User: What surface does this 72-residue minibinder cover on ThiQ, the thiamine import ATP-binding protein from an unclassified Marinobacterium?

Target: MSNNLGLQINNLIVSYPDWEYCYDLYVPDQSRVALLGQSGIGKTTLLLAIAGFAPIKSGEVRFNDQVITDQPPEERPVAMLFQEDNLFEHLTIQQNLRLGLDKRQNPDKRIQEAMQELDLLGYLNKMPNQLSGGQRQRIGIIRTLLRPEPIIVLDEPLTGLDSETKQKVLDWIDRQLTEQQKMLIMVTHQRSEAERLRCEIKSV

Starting binder: MTAAELYKAIRKAGKDKDKKELRKLEKEFLKVLAEFVKMYDDAGNDDGDDELLKILAQLDHAAKLLKRYFAQ

In silico complex, binder last:
């Protein structure tokens, strides 16, 4: 039997005391999927389940030929941007961004370029609490996209950004995903964001 | 205390709503994080990068849990 490359969510039941969700999803290798629509806990729950934070009752999460359903979050091939709390508050921006990067790929250069492209040059020595919400959001996005993991998960990443800043960030994300040949699963309520990132729009 | 042990301890203290233990674990977390940053900065390009990434992920998750539990 041939296996499809990418991420497979097969009859995955996430169970909480008061409710449960059932998911089926296939994301081909190096492809991009957007879960579009009004904000609901079902979409965020799926992202958390992919990243290993949700209580799985049954079903399977598979990446390529490997079942990862029972792997803890730290072992999953997933870098996730959460809606909040994406930075170590007690480390500078530089420290936050440097940790976890592939040291063979000129991490300081990659950080400098990302900070410049996203209008954050000069903030490397700041602490997260010295940044605005929009600045923190862009730093969180940079941190997530520069990580080596092949699967990028973004939970409403562009909320609160003005139109011009949003376009710069989308262009930067698109380039990073392309250059690093990464998969994307993104939750957004704005079709234009999904279209700009060339996502296939799916329902769950 | 290792990052894995710290993560598990924070999760247990949070589920038990033990704020005294959570504050103790937060101080331990900051100490472990500072030591990790130094270790990460001192490591060469080919010195156990996969293990360092695992430790980083555990610290990242520990930080998120601490924030969540102190917010409730």
């Amino acid at each position: 039997m041939s296996n499809n490359l990418g991420l497979q969510i097969n009859n995955l039941i996430v169970s909480y005391p008061d409710w449960e969700y059932c998911y089926d999803l296939y994301v081909p290798d190096q492809s991009r999927v957007a879960l579009l629509g009004q904000s609901g806990i079902g979409k965020t729950t799926l992202l958390l389940a992919i990243a290993g934070f949700a209580p799985i009752k049954s079903g399977e999460v598979r990446f390529n030929d490997q079942v990862i359903t029972d792997q803890p979050p730290e072992e999953r091939p997933v870098a996730m941007l959460f809606q909040e709390d994406n930075l170590f508050e007690h480390l500078t921006i530089q420290q936050n961004l440097r940790l976890g990067l592939d040291k063979r790929q000129n991490p300081d250069k990659r950080i400098q370029e990302a900070m410049q492209e996203l209008d954050l040059l000069g903030y490397l020595n700041k602490m997260p609490n010295q940044l605005s919400g929009g600045q923190r959001q862009r730093i969180g996005i940079i941190r997530t996209l520069l990580r080596p993991e092949p699967i990028i998960v973004l939970d409403e990443p562009l909320t609160g950004l003005d139109s011009e800043t949003k376009q710069k960030v989308l262009d930067w994300i698109d380039r990073q995903l392309t250059e690093q040949q990464k998969m994307l699963i993104m939750v957004t309520h704005q079709r234009s964001e999904a279209e700009r990132l060339r996502c296939e729009i799916k329902s769950v | 205390m290792t990052a894995a042990e710290l993560y598990k301890a924070i999760r247990k203290a949070g589920k038990d709503k033990d704020k005294k233990e959570l504050r103790k674990l937060e101080k331990e977390f900051l100490k472990v994080l500072a030591e990790f940053v130094k270790m990460y900065d001192d490591a060469g390009n080919d010195d156990g990068d996969d293990e360092l990434l695992k430790i980083l992920a555990q610290l990242d998750h520990a930080a998120k849990l601490l924030k969540r539990y102190f917010a409730q």

Advisor: It covers a patch of helices and loops where hydrophobic side chains lie among charged ones. The structures and binding effects here all come from a model, with nothing measured in an assay. Each candidate is compared with the baseline, meaning the best design so far.

User: Rate Y40F, in the binder's second helix: helps, hurts, or neutral?

Advisor: It is predicted to hurt, so Y40 stays. The tyrosine lies against target L99 and K103 and hydrogen-bonds to the backbone of target R98, G100 and L101. Phenylalanine lacks the hydroxyl, and this candidate cannot be placed reliably, which suggests those bonds anchor the complex.

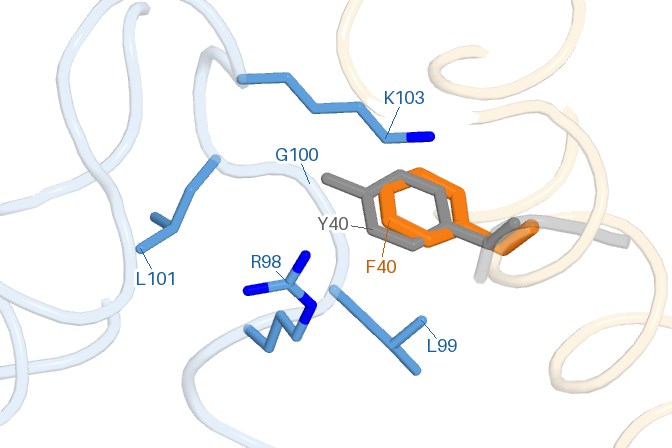
Y40F is shown with the old side chain gray, the new one orange, and target R98 to L101 and K103 blue. Dashes in these pictures mark polar contacts in a single prediction; the text goes by what most predictions agree on, which may be fewer bonds.

User: Does K54R, in the third helix, strengthen the binder's hold?

Advisor: No, predicted binding stays roughly where it is. Lysine touches target E74 and E75, while arginine offers the same charge and touches only E74. The baseline keeps K54.

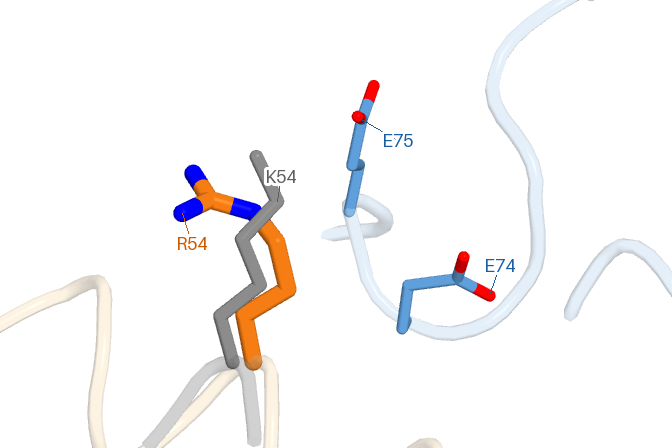
K54R is shown beside target E74 and E75.

User: With L56H+H61T, both in the third helix, is binding tightened or loosened?

Advisor: Greatly tightened, by the look of the prediction, and this becomes the baseline. Leucine 56 meets target F88 and L99; histidine meets L99 and G100 and hydrogen-bonds to target R147. Threonine 61 retains its predecessor's contacts with target F53 and P73. The new polar bond may contribute, but neither change can be credited alone.

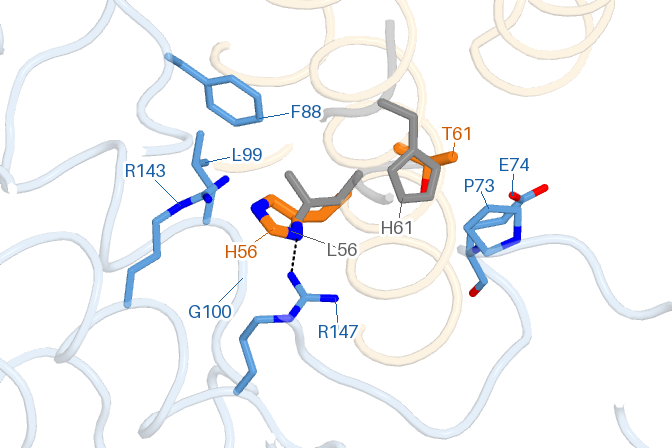
L56H+H61T is shown with target P73, F88, L99, G100 and R147.

User: If the baseline acquires Y7N, in the first helix, which way does binding move?

Advisor: Sharply upward in the model, so N7 is carried forward. Tyrosine rests against target P72 and E74, whereas asparagine hydrogen-bonds to E74. Salt bridges also appear from binder R11 to target E74 and from binder D41 to target R98, although binder H56 loses its bond to target R147. The smaller side chain plausibly gives R11 room to reach the glutamate.

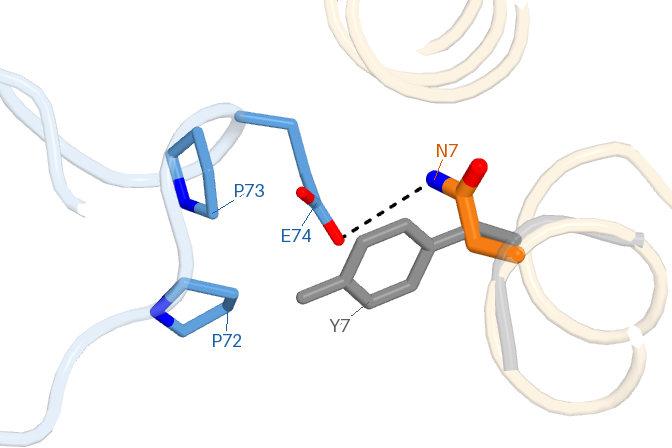
Y7N is shown near target P72, P73 and E74.

User: Tell me whether N7Y+F29I improves affinity.

Advisor: No, predicted affinity drops steeply, and the baseline stands. Tyrosine 7 still hydrogen-bonds to target E74, but binder R11 loses its bridge there. In the binder's second helix, F29 leans on target F88, while isoleucine finds no lasting contact. Either loss could matter.

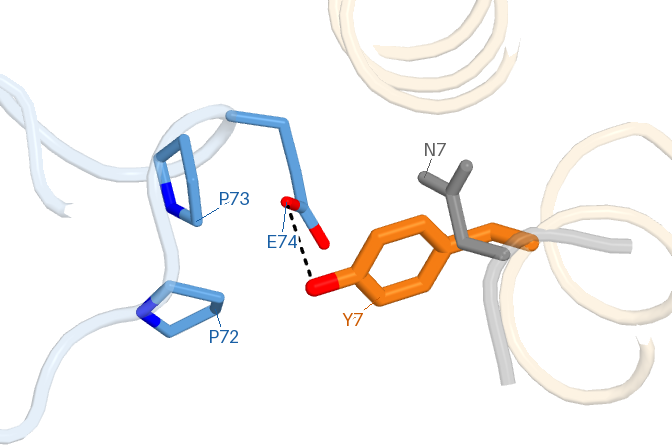
N7Y is shown near target P72, P73 and E74.

User: How does K64V rate, in the third helix: helpful, harmful, or neutral?

Advisor: Neutral in the prediction, so it is not adopted. Valine keeps lysine's contacts with target F53 and F82, adds N86, and removes a positive charge near target R143. That looks suitable, but the contacts do not make clear why no gain follows.

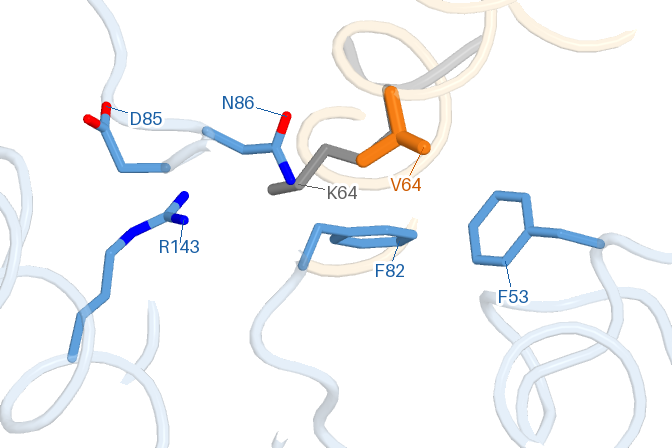
K64V is shown among target F53, F82, N86 and R143.

User: Does D49A, early in the third helix, strengthen binding?

Advisor: No, computed binding is about level, and the baseline holds. Aspartate forms a salt bridge with target R104 and bonds to the backbone of K103 and R104, but sits near the negative target D102. Alanine merely touches R104. Losing attraction and repulsion together may even out.

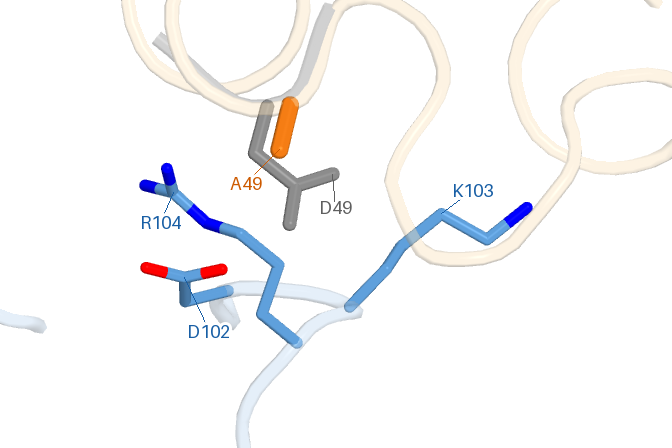
D49A is shown beside target D102, K103 and R104.

User: Does H56V tighten or loosen binding?

Advisor: It loosens it, according to the model, so H56 stays. Both side chains lie against target L99 and G100, so the contacts do not explain the loss. Histidine's shape or polarity may fit better near target R147.

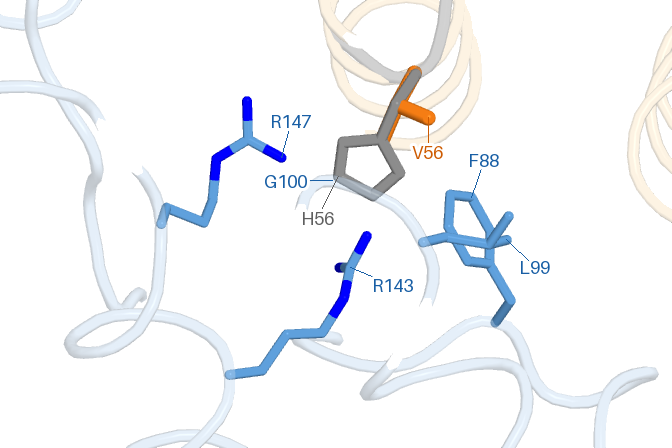
H56V is shown with target F88, L99, G100 and R147.

User: Suppose the baseline takes N7Q+D49E. Where does binding go?

Advisor: Probably nowhere; the prediction stays flat, and neither change is kept. Each lengthens a side chain by one carbon. Glutamine 7 preserves the hydrogen bond to target E74. Glutamate 49 still touches target K103 and R104 and remains near D102, but gives up the salt bridge to R104, which again seems dispensable.

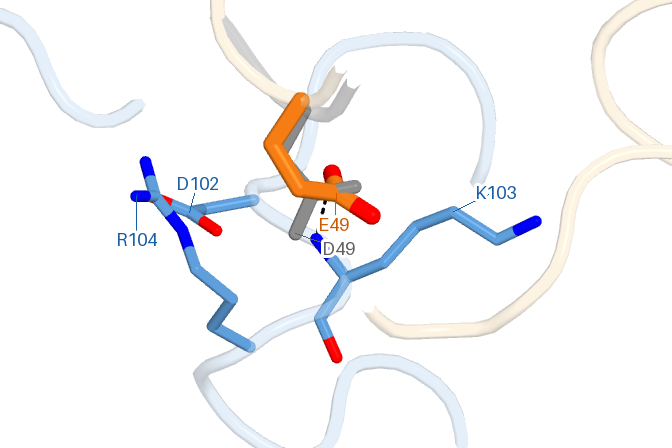
D49E is shown beside target D102, K103 and R104.

User: Does R11L, in the first helix, improve affinity?

Advisor: No, affinity is expected to drop, and R11 is retained. Arginine pairs with target E74, while leucine has no steady partner. This single change supports the idea that the salt bridge matters, since a shorter, uncharged side chain cannot replace it.

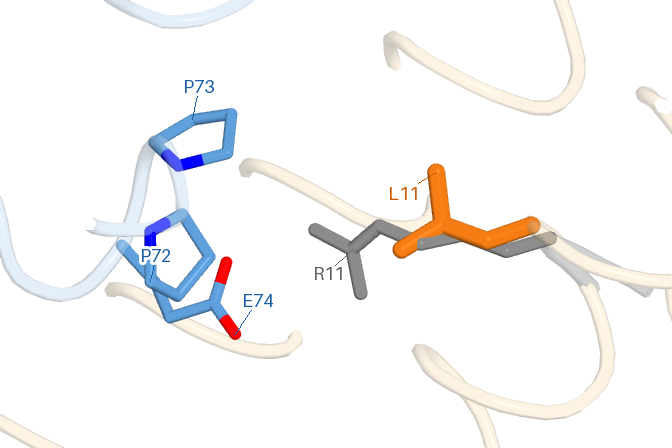
R11L is shown near target P72, P73 and E74.

User: Rate R68I, late in the third helix: helps, hurts, or neutral?

Advisor: Neutral, as modelled, so R68 remains. Arginine lies against target L48, and isoleucine meets target F53 instead. Trading one hydrophobic neighbor for another appears to make little difference here.

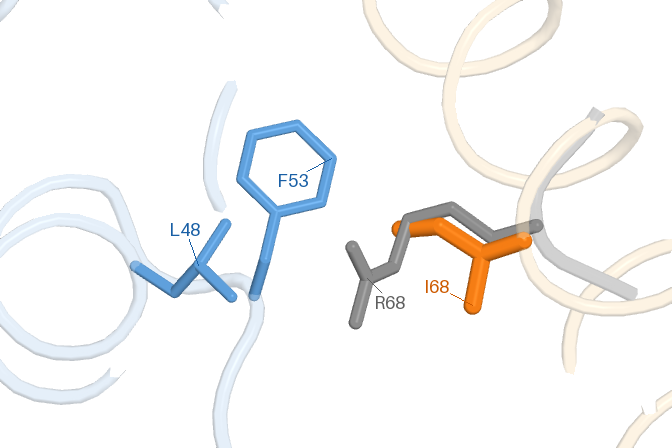
R68I is shown with target L48 and F53.

User: Does L30F+D60N strengthen the hold on the target?

Advisor: No, predicted binding gets much weaker, and the baseline is unchanged. Position 30, in the second helix, touches target H90 with either side chain. In the third helix, binder D60 forms salt bridges with target R143 and R147, whereas asparagine offers only hydrogen bonds to N86 and R143. Binder N7 also loses its bond to target E74. The missing charge or the bulkier ring could be responsible, and this pair cannot separate them.

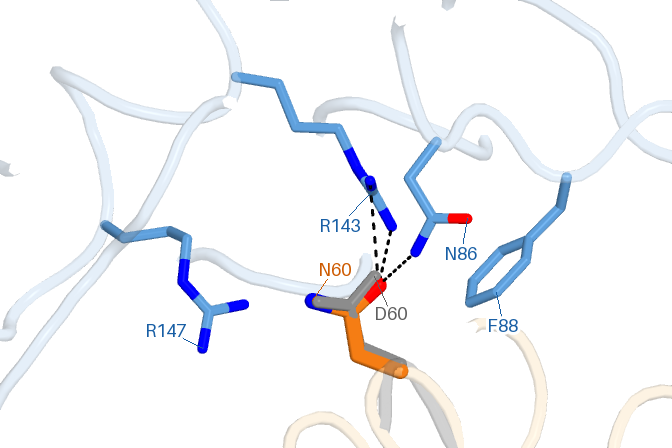
D60N is shown among target N86, F88, R143 and R147.

User: With K64I, is binding tightened or loosened?

Advisor: Seemingly neither in the model, so the baseline keeps K64. Like valine, isoleucine holds on to target F53 and F82, reaches N86 and removes the charge near R143. A branched hydrophobic residue seems to fit here without being enough for a gain alone.

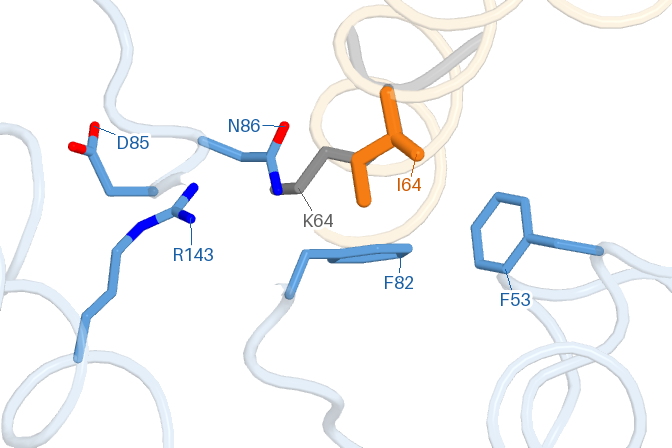
K64I is shown among target F53, F82, N86 and R143.

User: If the baseline acquires N45D+A57N+K64V, which direction does binding move?

Advisor: Computed binding stays level, and the candidate is set aside. Position 45, in a binder loop, only grazes target K103 and R104 before and after. In the third helix, asparagine 57 keeps alanine's contact with target E74 and adds hydrogen bonds to R147 and E149, while valine 64 again adds target N86. The new bonds may simply repay the cost of taking polar groups out of water.

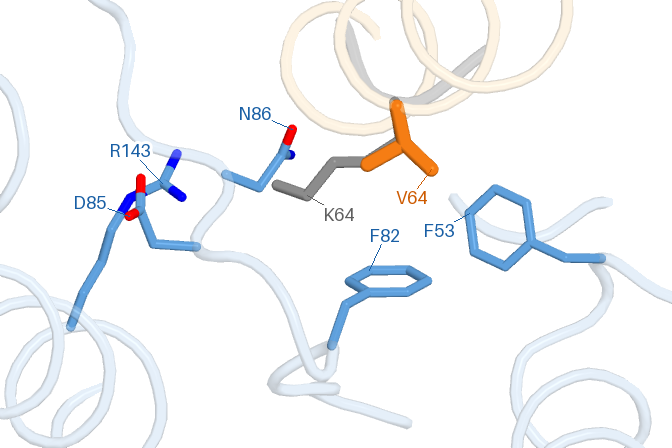
K64V is shown with target F53, F82, D85, N86 and R143.

User: Can you tell me whether N45Y+D49W+D60F improves affinity?

Advisor: No, predicted affinity is steady, and the baseline stands. Tyrosine 45 settles against target R104, and tryptophan 49 covers target D102, K103 and R104 in place of aspartate's polar bonds. Phenylalanine 60 trades two salt bridges for contact with target F82, N86, F88 and R143. The added aromatic surface may make up for the lost charge pairs, so an acid at 60 is not essential in this combination.

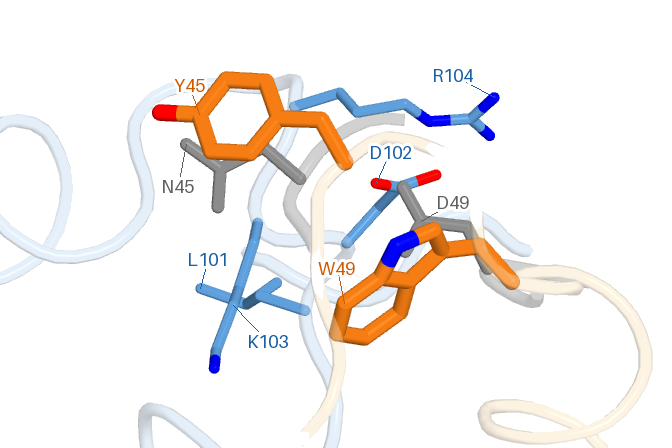
D49W and N45Y are shown beside target L101, D102, K103 and R104.

User: Rate D49A+A63R+K64V, all in the third helix: helps, hurts, or neutral?

Advisor: It is predicted to help, and it becomes the baseline. Alanine 63 touches only target F88; arginine stretches along N86, L87 and F88 and hydrogen-bonds to the backbone of target D85, though it brings a positive charge near R143. Valine 64 removes such a charge while staying against target F53 and F82, and alanine 49 keeps only a contact with target R104. Since D49A and K64V are each neutral alone, A63R is a likely contributor, but it may depend on its companions.

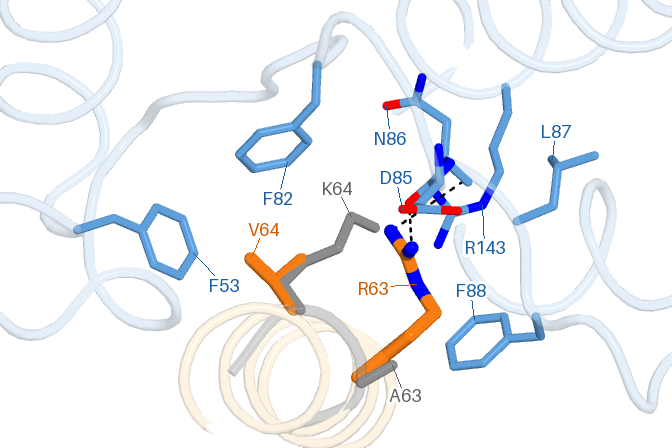
A63R and K64V are shown with target F53, F82, D85 to F88 and R143.

User: Which design ranks best overall?

Advisor: The one carrying Y7N+D49A+L56H+H61T+A63R+K64V. It is predicted to bind far better than the start, and its interface is modelled with confidence.

Final binder: MTAAELNKAIRKAGKDKDKKELRKLEKEFLKVLAEFVKMYDDAGNDDGADELLKIHAQLDTARVLLKRYFAQ

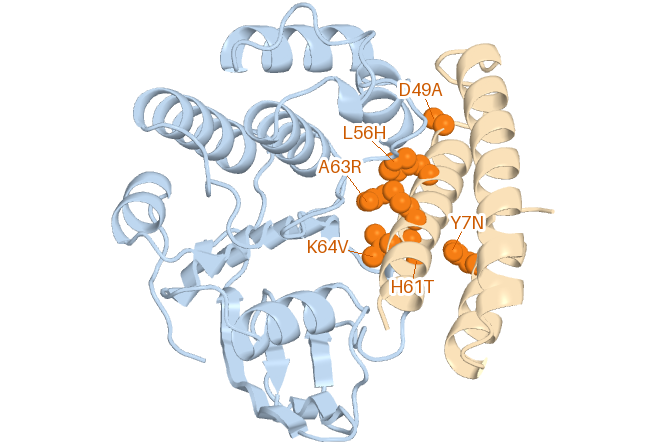
The whole final complex is shown with the target pale blue, the binder pale orange, and the side chains that differ from the start as orange spheres.

User: What does this target want from a binder?

Advisor: The predictions favor a tyrosine at binder position 40, whose hydroxyl can reach the target backbone around R98 and L101. They favor arginine at 11 to pair with target E74, an amide such as asparagine at 7 beside it, and histidine at 56 against target L99 and G100, accompanied by threonine at 61. Binder F29, L33, V37 and L59 supply hydrophobic cover for target F88 and L91.

Further along the third helix, the best design has aspartate at 60 facing target R143 and R147, and arginine at 63 along the target's D85 to F88 loop, with valine at 64 next to it. Binder positions 45, 49, 54 and 68 appear tolerant of the substitutions tried.

The predictions argue against removing the hydroxyl at 40, or placing leucine at 11, valine at 56 or tyrosine at 7. F29I, L30F and D60N also call for caution, though each appears only as part of a losing pair.